The target is a bacterial MaoC/PaaZ C-terminal domain-containing protein.

Target sequence: MAELTVGPISRETLQEFASASGDPNPIHVDPAAARAAGMDDVIVHGMFSMAQLGRLLTKSFSQEAIRSFRVSFVAPVPVGAALTCRGRVVDDTKVVLTAALPDGTTVARGEALIDTQEGTRRNRVREG

Starting nanobody binder, numbered sequentially along its chain: QVQLQESGGGLVQAGGSLRLSCAASGSTLRLYEVGWYRQAPGKEREQVAGINPNGYAKYADSVKGRFTISRDNDTVYLQMNSLKPEDTAVYYCAASRDFFGRGEHEYDYWGQGTQVTVSS

Modelled complex:
């Protein structure tokens, strides 16, 4: 099984994501606005990073098995960056996820609760 | 900590079949990527099959078409058909906590192994 790698994340990708997500915040698309807010350049949307961790989960588990999913954003993701997404089982019901820059800096942490048995078995029973 | 136990090994004539099982004590394998490895005397250990929690399977070229990995909630199976003397080895079940992210380098938990002997 391979890592989920995304990017490099282009300015075009940020523009498209801003339009599709409905988040017009200029710190993601306008370098002058980002600099006025104290950043070196535009940064990637937190929701973009969350979406990539969600893709990792659904590659490994069915949507029906995922009972909850939440993400903490711990560092900004600069334009042009690549992300490496990883997941790890921590107990019988819980997984943790990370997104990291190529230098190993964690930029997002995710947590999901996975249904161990009940949902899958009930979804197999159909009545006409 | 997960403890793995293999079963189903034994002596079989060439052309025969065996079904190996792997289970965890005190836990479930449901969330884990699980692989089957084998090691013959004097040879390096090799992965023969792997399966992710969603049921996606992969196989070594040497066993494709003859071996099938499968899983239910708590158990992972290796169905071995058309067995050959060169399939003789100790077979190990292994489980990984990492889903995506490490590739194929290491599994976190290993069973003690079960002997498979294929006589000609």
């Amino acid at each position: 099984m391979a890592e989920l790698t995304v990017g490099p994340i282009s300015r075009e990708t940020l523009q498209e994501f801003a339009s599709a997500s409905g988040d017009p915040n200029p710190i993601h698309v306008d370098p002058a606005a980002a600099r006025a807010a104290g950043m070196d350049d535009v940064i990637v949307h937190g929701m973009f990073s969350m979406a990539q961790l969600g893709r990792l989960l659904t590659k490994s588990f069915s949507q029906e098995a995922i009972r909850s999913f939440r993400v903490s954003f711990v560092a900004p993701v600069p334009v042009g960056a690549a992300l490496t997404c990883r997941g790890r089982v921590v107990d019988d019901t819980k997984v943790v996820l990370t997104a990291a820059l190529p230098d190993g800096t964690t930029v997002a942490r995710g947590e999901a609760l996975i249904d161990t048995q009940e949902g899958t078995r009930r979804n197999r029973v159909r009545e006409g | 900590q997960v403890q793995l136990q293999e079963s189903g090994g034994g002596l079989v004539q060439a052309g025969g079949s065996l079904r190996l099982s792997c289970a965890a004590s005190g836990s479930t394998l449901r969330l884990y990527e699980v692989g089957w490895y084998r090691q013959a005397p004097g040879k390096e250990r090799e992965q023969v099959a792997g399966i992710n929690p969603n049921g996606y399977a992969k196989y070594a070229d040497s066993v494709k078409g003859r071996f099938t990995i499968s899983r239910d909630n708590d158990t992972v199976y290796l169905q071995m058909n058309s067995l050959k003397p060169e399939d003789t080895a100790v077979y190990y079940c292994a489980a990984s906590r990492d889903f995506f992210g490490r590739g194929e380098h290491e599994y976190d938990y290993w069973g003690q192994g079960t002997q498979v002997t294929v006589s000609s």

All structures and binding outcomes here are computed predictions, not experimental measurements.

## Trial 1: Position 99

Q: Binder Phe99, in the CDR3 loop, rests against a largely hydrophobic target patch including Leu56, Leu57, Phe61, Val95 and Leu97. Does Phe99 to Leu leave binding intact?

A: Yes, and predicted binding improves, making this the incumbent, the best design so far. Leucine touches less of the target but keeps Phe61, Val95 and a backbone hydrogen bond with Gly87. The smaller hydrophobic side chain may fit more comfortably.

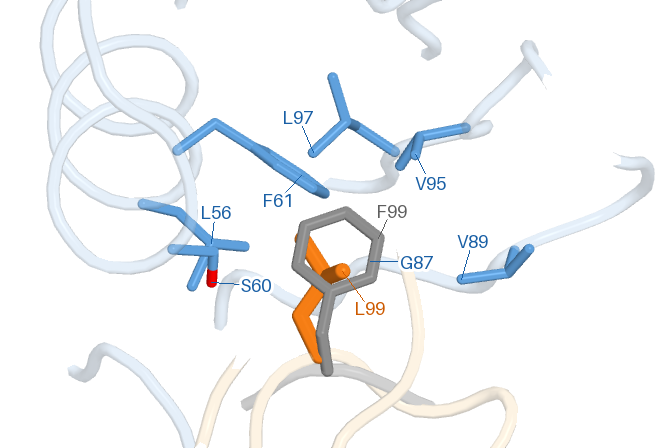
Phe99 to Leu near target Phe61, Gly87 and Val95, with the old side chain gray, the new one orange and target residues blue. Only one of the repeated predictions is pictured each time, with dashes for its possible hydrogen bonds; the discussion ignores those that don't recur across predictions.

## Trial 2: Positions 30 and 31

Q: In CDR1, binder Arg30 touches target Thr116 and hydrogen-bonds to Asp115's backbone. Binder Leu31 nestles among target Phe61, Val89, Asp92, Thr93 and Ile114. With Arg30 to Trp and Leu31 to Arg, does the variant retain less affinity than the incumbent?

A: Yes, it is predicted to retain less, so neither is kept. Tryptophan reaches target Phe61 and Ile114, and arginine forms a salt bridge with target Asp92. However, the binder shifts, and its Ser27 and Thr28 lose that aspartate. A charge may suit leucine's mostly nonpolar site poorly, though either replacement could be responsible.

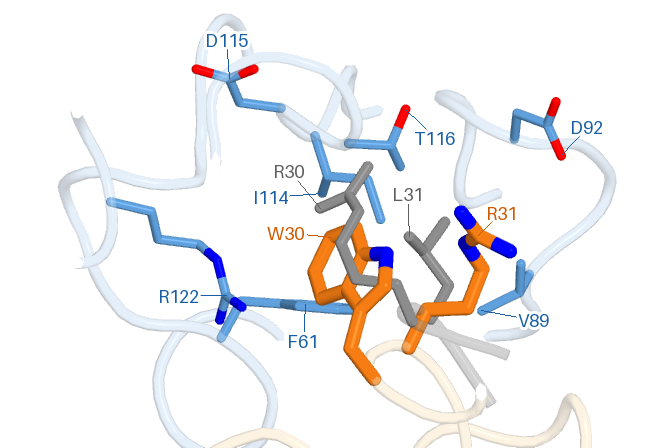
Arg30 to Trp and Leu31 to Arg near target Phe61, Asp92 and Ile114.

## Trial 3: Positions 31 and 53

Q: Binder Leu31 and CDR2's Pro53 both lean on target Phe61. Do Leu31 to His and Pro53 to Val impair binding?

A: Yes, predicted binding is severely impaired, and the incumbent stays. No reliable bound arrangement emerges. Histidine's polarity or the loss of proline's rigidity could be the cause.

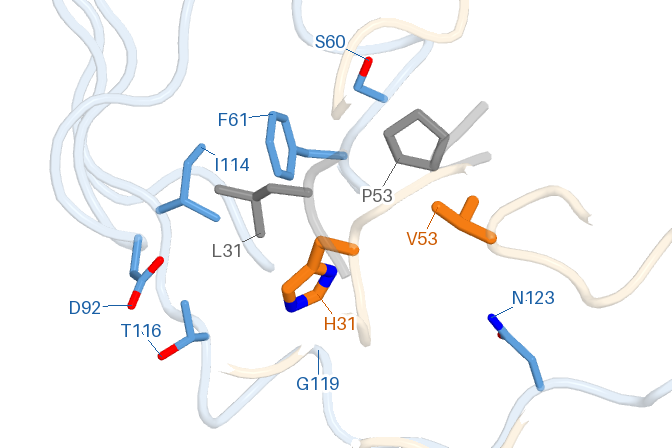
Leu31 to His and Pro53 to Val near target Ser60, Phe61 and Asp92.

## Trial 4: Positions 31 and 98

Q: Binder Leu31 touches target Val89, while binder Asp98 forms a salt bridge with target Arg88. Would Leu31 to Phe and Asp98 to Thr likely compromise the binder's hold?

A: Yes, the modelled hold is far weaker, and both are dropped. The binder's placement becomes uncertain. The ring may crowd leucine's site, and threonine lacks the charge for a salt bridge.

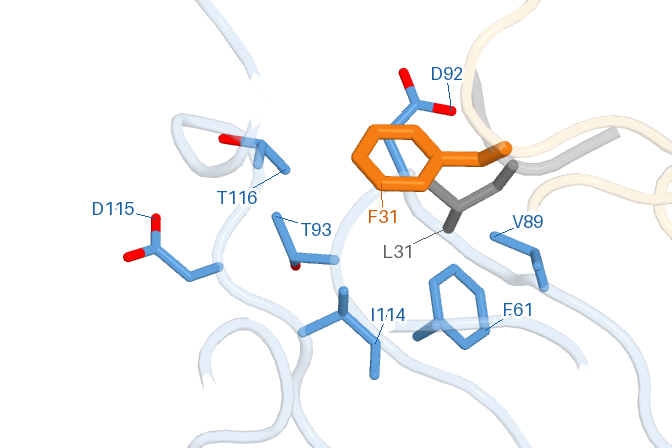
Leu31 to Phe near target Phe61, Val89 and Ile114.

## Trial 5: Position 97

Q: Binder Arg97 lies against target Arg88, although both are positive, and hydrogen-bonds to target Val89's backbone. Does Arg97 to Thr make the association less stable?

A: Yes, computed stability falls, so arginine stays. Threonine hydrogen-bonds to target Arg88 and preserves the backbone pairing with Val89, but arginine's additional bond there disappears. That bond and the long side chain's packing apparently outweigh the repulsion.

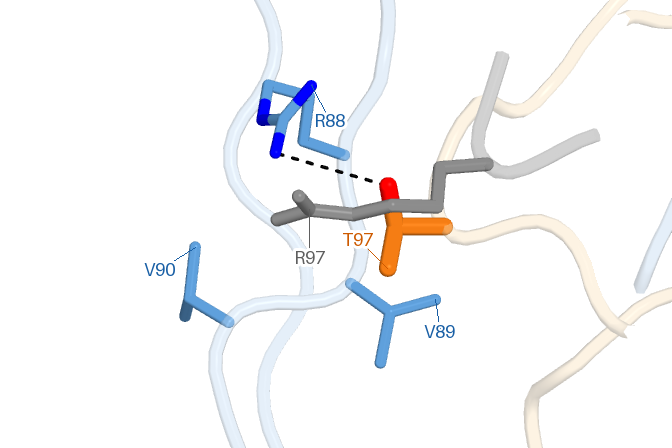
Arg97 to Thr near target Arg88, Val89 and Val90.

## Trial 6: Positions 26 and 31

Q: Binder Gly26 has no lasting target contact, whereas binder Leu31 reaches target Thr93 and its nonpolar neighbors. Is binding worse or better with Gly26 to Asp and Leu31 to Val?

A: Worse, by prediction, and the incumbent stands. Aspartate finds no regular partner. Valine keeps most of leucine's contacts but misses target Thr93, and binder Arg97 loses a hydrogen bond to target Val89. Valine may be too short, though its effect is not isolated.

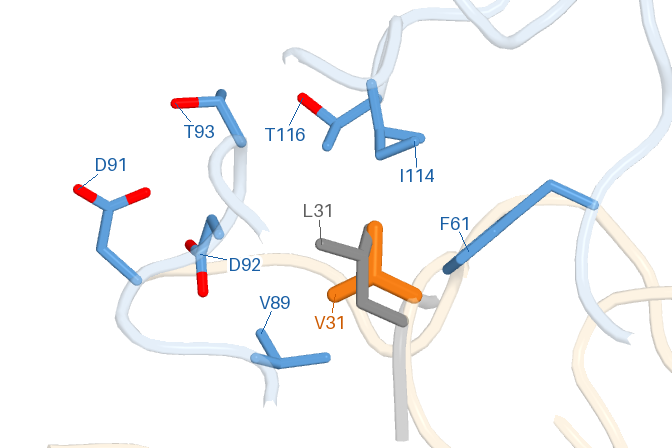
Leu31 to Val near target Phe61, Val89 and Thr93.

## Trial 7: Positions 31 and 98

Q: Binder Leu31 sits against target Phe61 and Ile114, and binder Asp98 pairs with target Arg88. Do Leu31 to Lys and Asp98 to Glu leave binding intact?

A: No, predicted binding drops sharply, leaving no trustworthy complex, and neither is adopted. Lysine may bring charge into a greasy site, while glutamate's extra length could disturb the salt bridge.

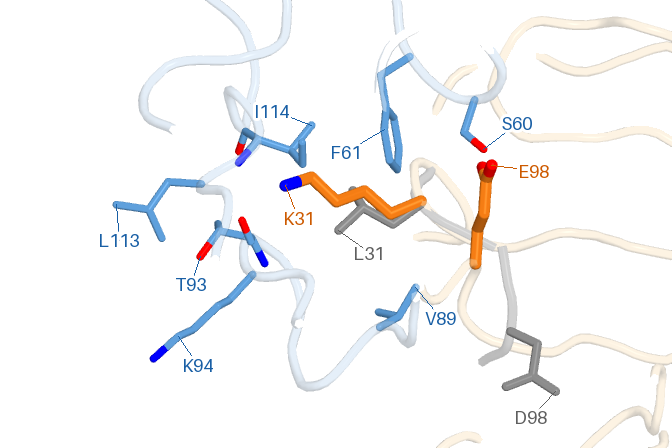
Leu31 to Lys and Asp98 to Glu, overlaid on the incumbent's pose, with target Phe61, Val89 and Ile114.

## Trial 8: Positions 32 and 98

Q: Binder Tyr32 rests on target Val89, beside the target arginine that binder Asp98 engages. With Tyr32 to Trp and Asp98 to Tyr, does the variant retain less affinity?

A: Yes, its expected affinity is lower, and the incumbent remains. Tryptophan only grazes target Val89, and the new tyrosine lies against target Arg88 without a salt bridge. Binder Arg30 and Arg97 also lose hydrogen bonds to the target backbone. Aromatic bulk seems a poor exchange for these polar interactions.

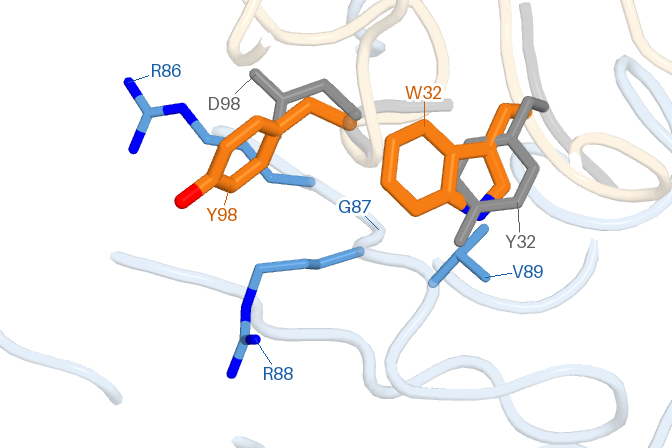
Tyr32 to Trp and Asp98 to Tyr near target Arg88 and Val89.

## Trial 9: Position 106

Q: Binder Glu106, in CDR3, makes no consistent contact with the target. Does Glu106 to Pro impair binding?

A: Yes, modelled binding is impaired, so glutamate stays. Proline has no steady partner either, so contacts do not explain the result. It may restrict the loop's shape.

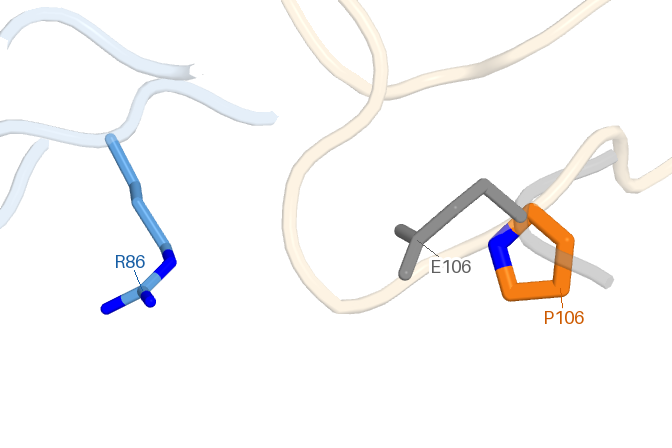
Glu106 to Pro with target Arg86.

## Trial 10: Positions 31 and 53

Q: Binder Leu31 and Pro53 share target Phe61 as a partner. Would Leu31 to Phe and Pro53 to Tyr likely compromise the hold?

A: Yes, the predicted loss is large, and both are discarded. No dependable binding geometry is found, perhaps because the larger rings cannot fit around target Phe61.

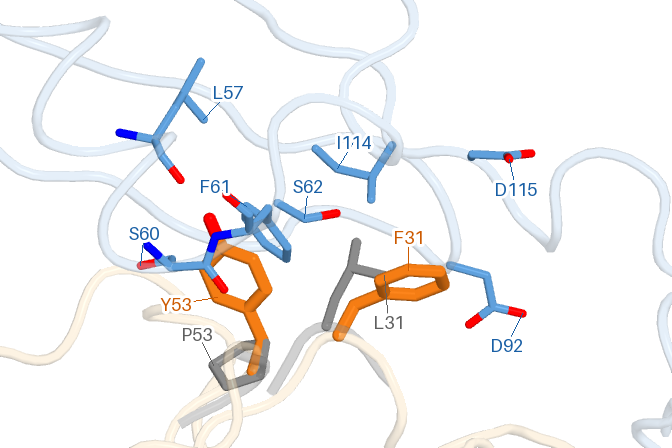
Leu31 to Phe and Pro53 to Tyr, overlaid on the incumbent's pose, with target Ser60, Phe61 and Ile114.

## Trial 11: Positions 52 and 99

Q: Binder Asn52 hydrogen-bonds to target Lys59's backbone, and binder Leu99 touches target Phe61, Gly87 and Val95. Do Asn52 to Tyr and Leu99 to Gly make the association less stable?

A: Yes, it is computed to be much less stable, and the incumbent is retained. The new contacts cannot be read reliably. Glycine probably leaves the hydrophobic patch uncovered, and tyrosine may forfeit asparagine's bond.

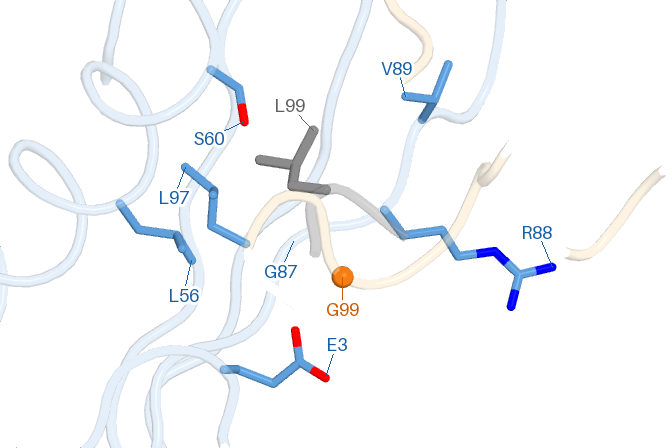
Leu99 to Gly near target Leu56, Gly87 and Leu97.

## Trial 12: Position 26

Q: Binder Gly26, in CDR1, has no regular target partner. Is binding worse or better with Gly26 to Glu?

A: Neither; predicted binding is about the same, and glycine stays. Glutamate also makes no lasting contact, which may explain the tolerance. Elsewhere, binder Pro53 gains target Ser60, while binder Arg30 loses its bond to target Asp115. Tolerance of an acid here points toward valine as the problem in trial 6.

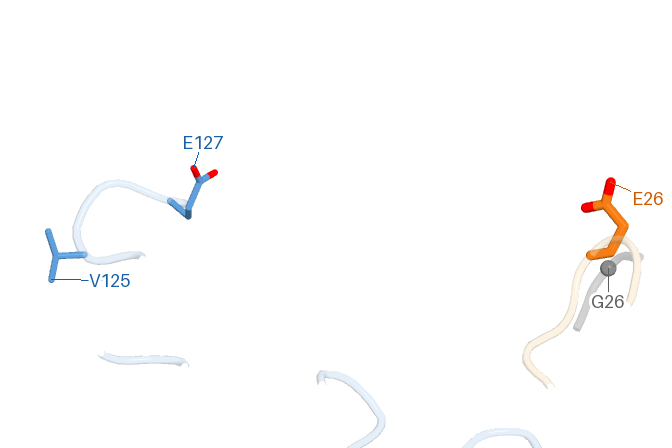
Gly26 to Glu with target Val125 and Glu127.

## Trial 13: Positions 31 and 53

Q: Binder Leu31 and Pro53 present nonpolar surfaces to target Phe61. Do Leu31 to Gln and Pro53 to Tyr leave binding intact?

A: No, modelled binding suffers greatly, and neither is carried forward. The binder cannot be placed with confidence. Glutamine's polar tip, tyrosine's bulk or both may disrupt the packing.

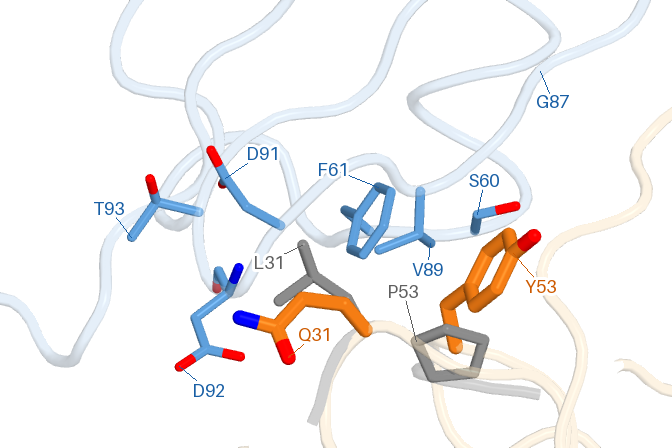
Leu31 to Gln and Pro53 to Tyr, overlaid on the incumbent's pose, with target Phe61, Val89 and Asp92.

## Trial 14: Position 54

Q: Binder Asn54, in CDR2, touches target Ser60 and Phe61 and shares a backbone hydrogen bond with that serine. With Asn54 to Thr, does the variant retain less affinity?

A: Yes, predicted affinity falls, so asparagine remains. Threonine makes the same contacts, which leaves the loss unexplained. Its branched side chain might suit the loop's shape less well.

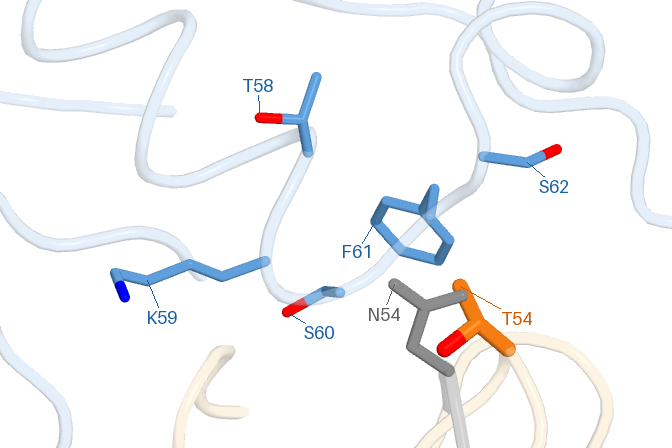
Asn54 to Thr near target Ser60, Phe61 and Ser62.

## Trial 15: Position 100

Q: Binder Phe100 touches Met1 and Ala2 at the target's N-terminus, plus Leu56 and Lys59 on a target helix. Does Phe100 to Leu impair binding?

A: No, it improves predicted binding and gives a new incumbent. Leucine gives up target Met1, keeps the rest, and adds target Glu3 and Leu4. Binder Pro53 and Arg97 also gain packing against target Ser60 and Val89, respectively. The smaller side chain may let the loops settle closer.

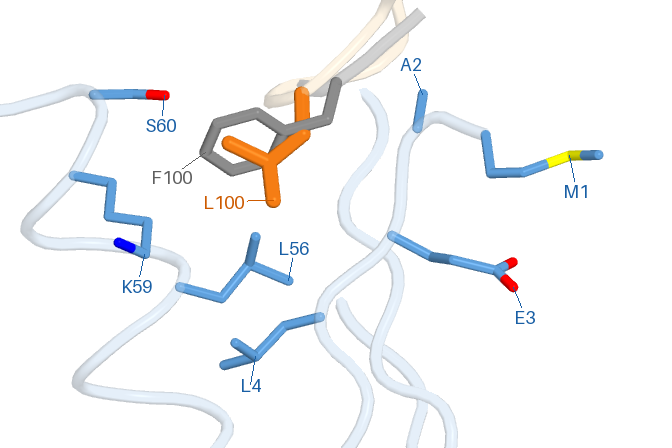
Phe100 to Leu near target Ala2, Leu4, Leu56 and Lys59.

## Trial 16: Position 31

Q: Binder Leu31 still sits among target Phe61, Val89, Asp92, Thr93 and Ile114. Would Leu31 to Phe alone likely compromise the hold?

A: Yes, the expected hold weakens drastically, with no convincing complex, so leucine stays. Being hydrophobic is apparently not enough; size and shape seem to matter too. This replacement could account for trials 4 and 10, though their other replacements may also be harmful.

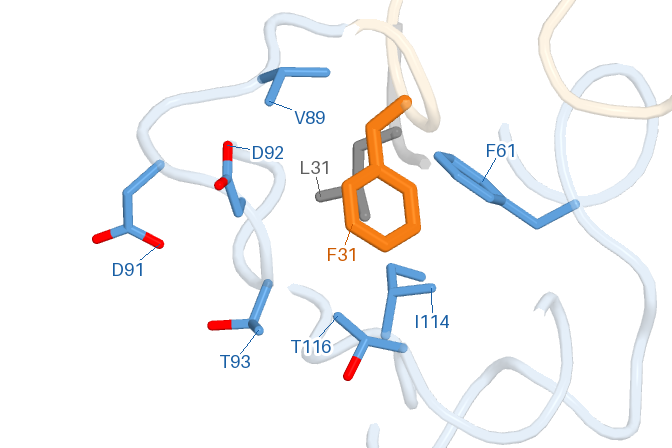
Leu31 to Phe near target Phe61, Val89, Thr93 and Ile114.

## Trial 17: Positions 101 and 102

Q: Binder Gly101 and Arg102, in CDR3, merely brush target Ala2. Is binding worse or better with Gly101 to Pro and Arg102 to Ser?

A: Better, by prediction, and both join the incumbent. Proline still only skims target Ala2, while serine hydrogen-bonds to target Met1's backbone. Binder Asn54 loses a bond to target Ser62, and binder Arg97 its packing against target Val89. The new bond, a stiffer loop or less positive charge might each help; this trial cannot separate them.

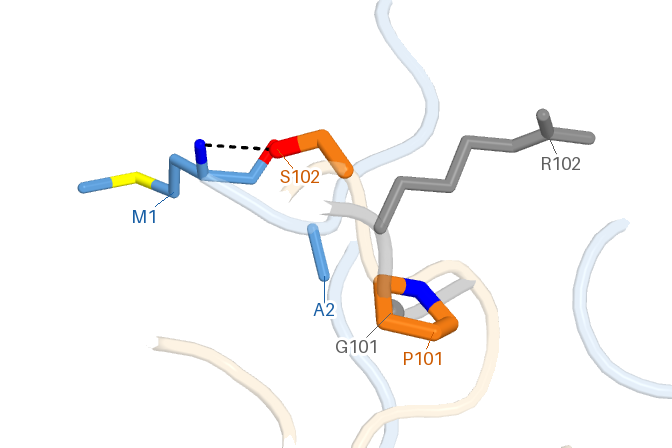
Gly101 to Pro and Arg102 to Ser near target Met1 and Ala2.

## What this target wants

The best design carries Phe99 to Leu, Phe100 to Leu, Gly101 to Pro and Arg102 to Ser. It is predicted to bind far better than the starting design, with moderate confidence in the modelled interface.

Final sequence: QVQLQESGGGLVQAGGSLRLSCAASGSTLRLYEVGWYRQAPGKEREQVAGINPNGYAKYADSVKGRFTISRDNDTVYLQMNSLKPEDTAVYYCAASRDLLPSGEHEYDYWGQGTQVTVSS

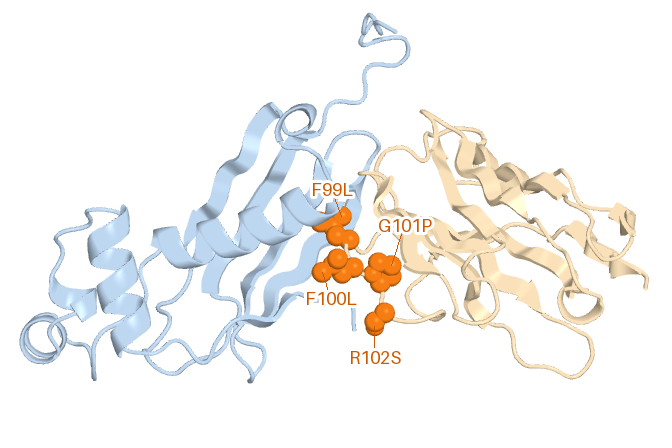
The final complex, with the target pale blue, the binder pale orange and side chains that differ from the start as orange spheres.

The predictions favor medium-sized hydrophobic side chains at the heart of the interface. Binder Leu31 meets target Phe61, Val89 and Ile114; binder Leu99 meets target Leu56, Phe61 and Val95; and binder Leu100 meets target Leu4 and Leu56. At each position, leucine outperforms phenylalanine.

Around these, they favor backbone pairing of binder residues 97 and 99 with the target strand at Val89 and Gly87, keeping binder Arg97, and an aspartate at binder position 98 facing target Arg88. Binder Asn52, Pro53 and Asn54 hold the end of the target helix. Binder Pro101 and Ser102 are favored as a pair near the target's N-terminus, which binder Glu106 also hydrogen-bonds to in the final design.

The predictions argue against threonine at binder positions 54 and 97 and proline at 106. They also disfavor charged, polar or shorter residues at 31, glycine at 99, and replacements at 53 or 98, although that evidence comes only from paired changes.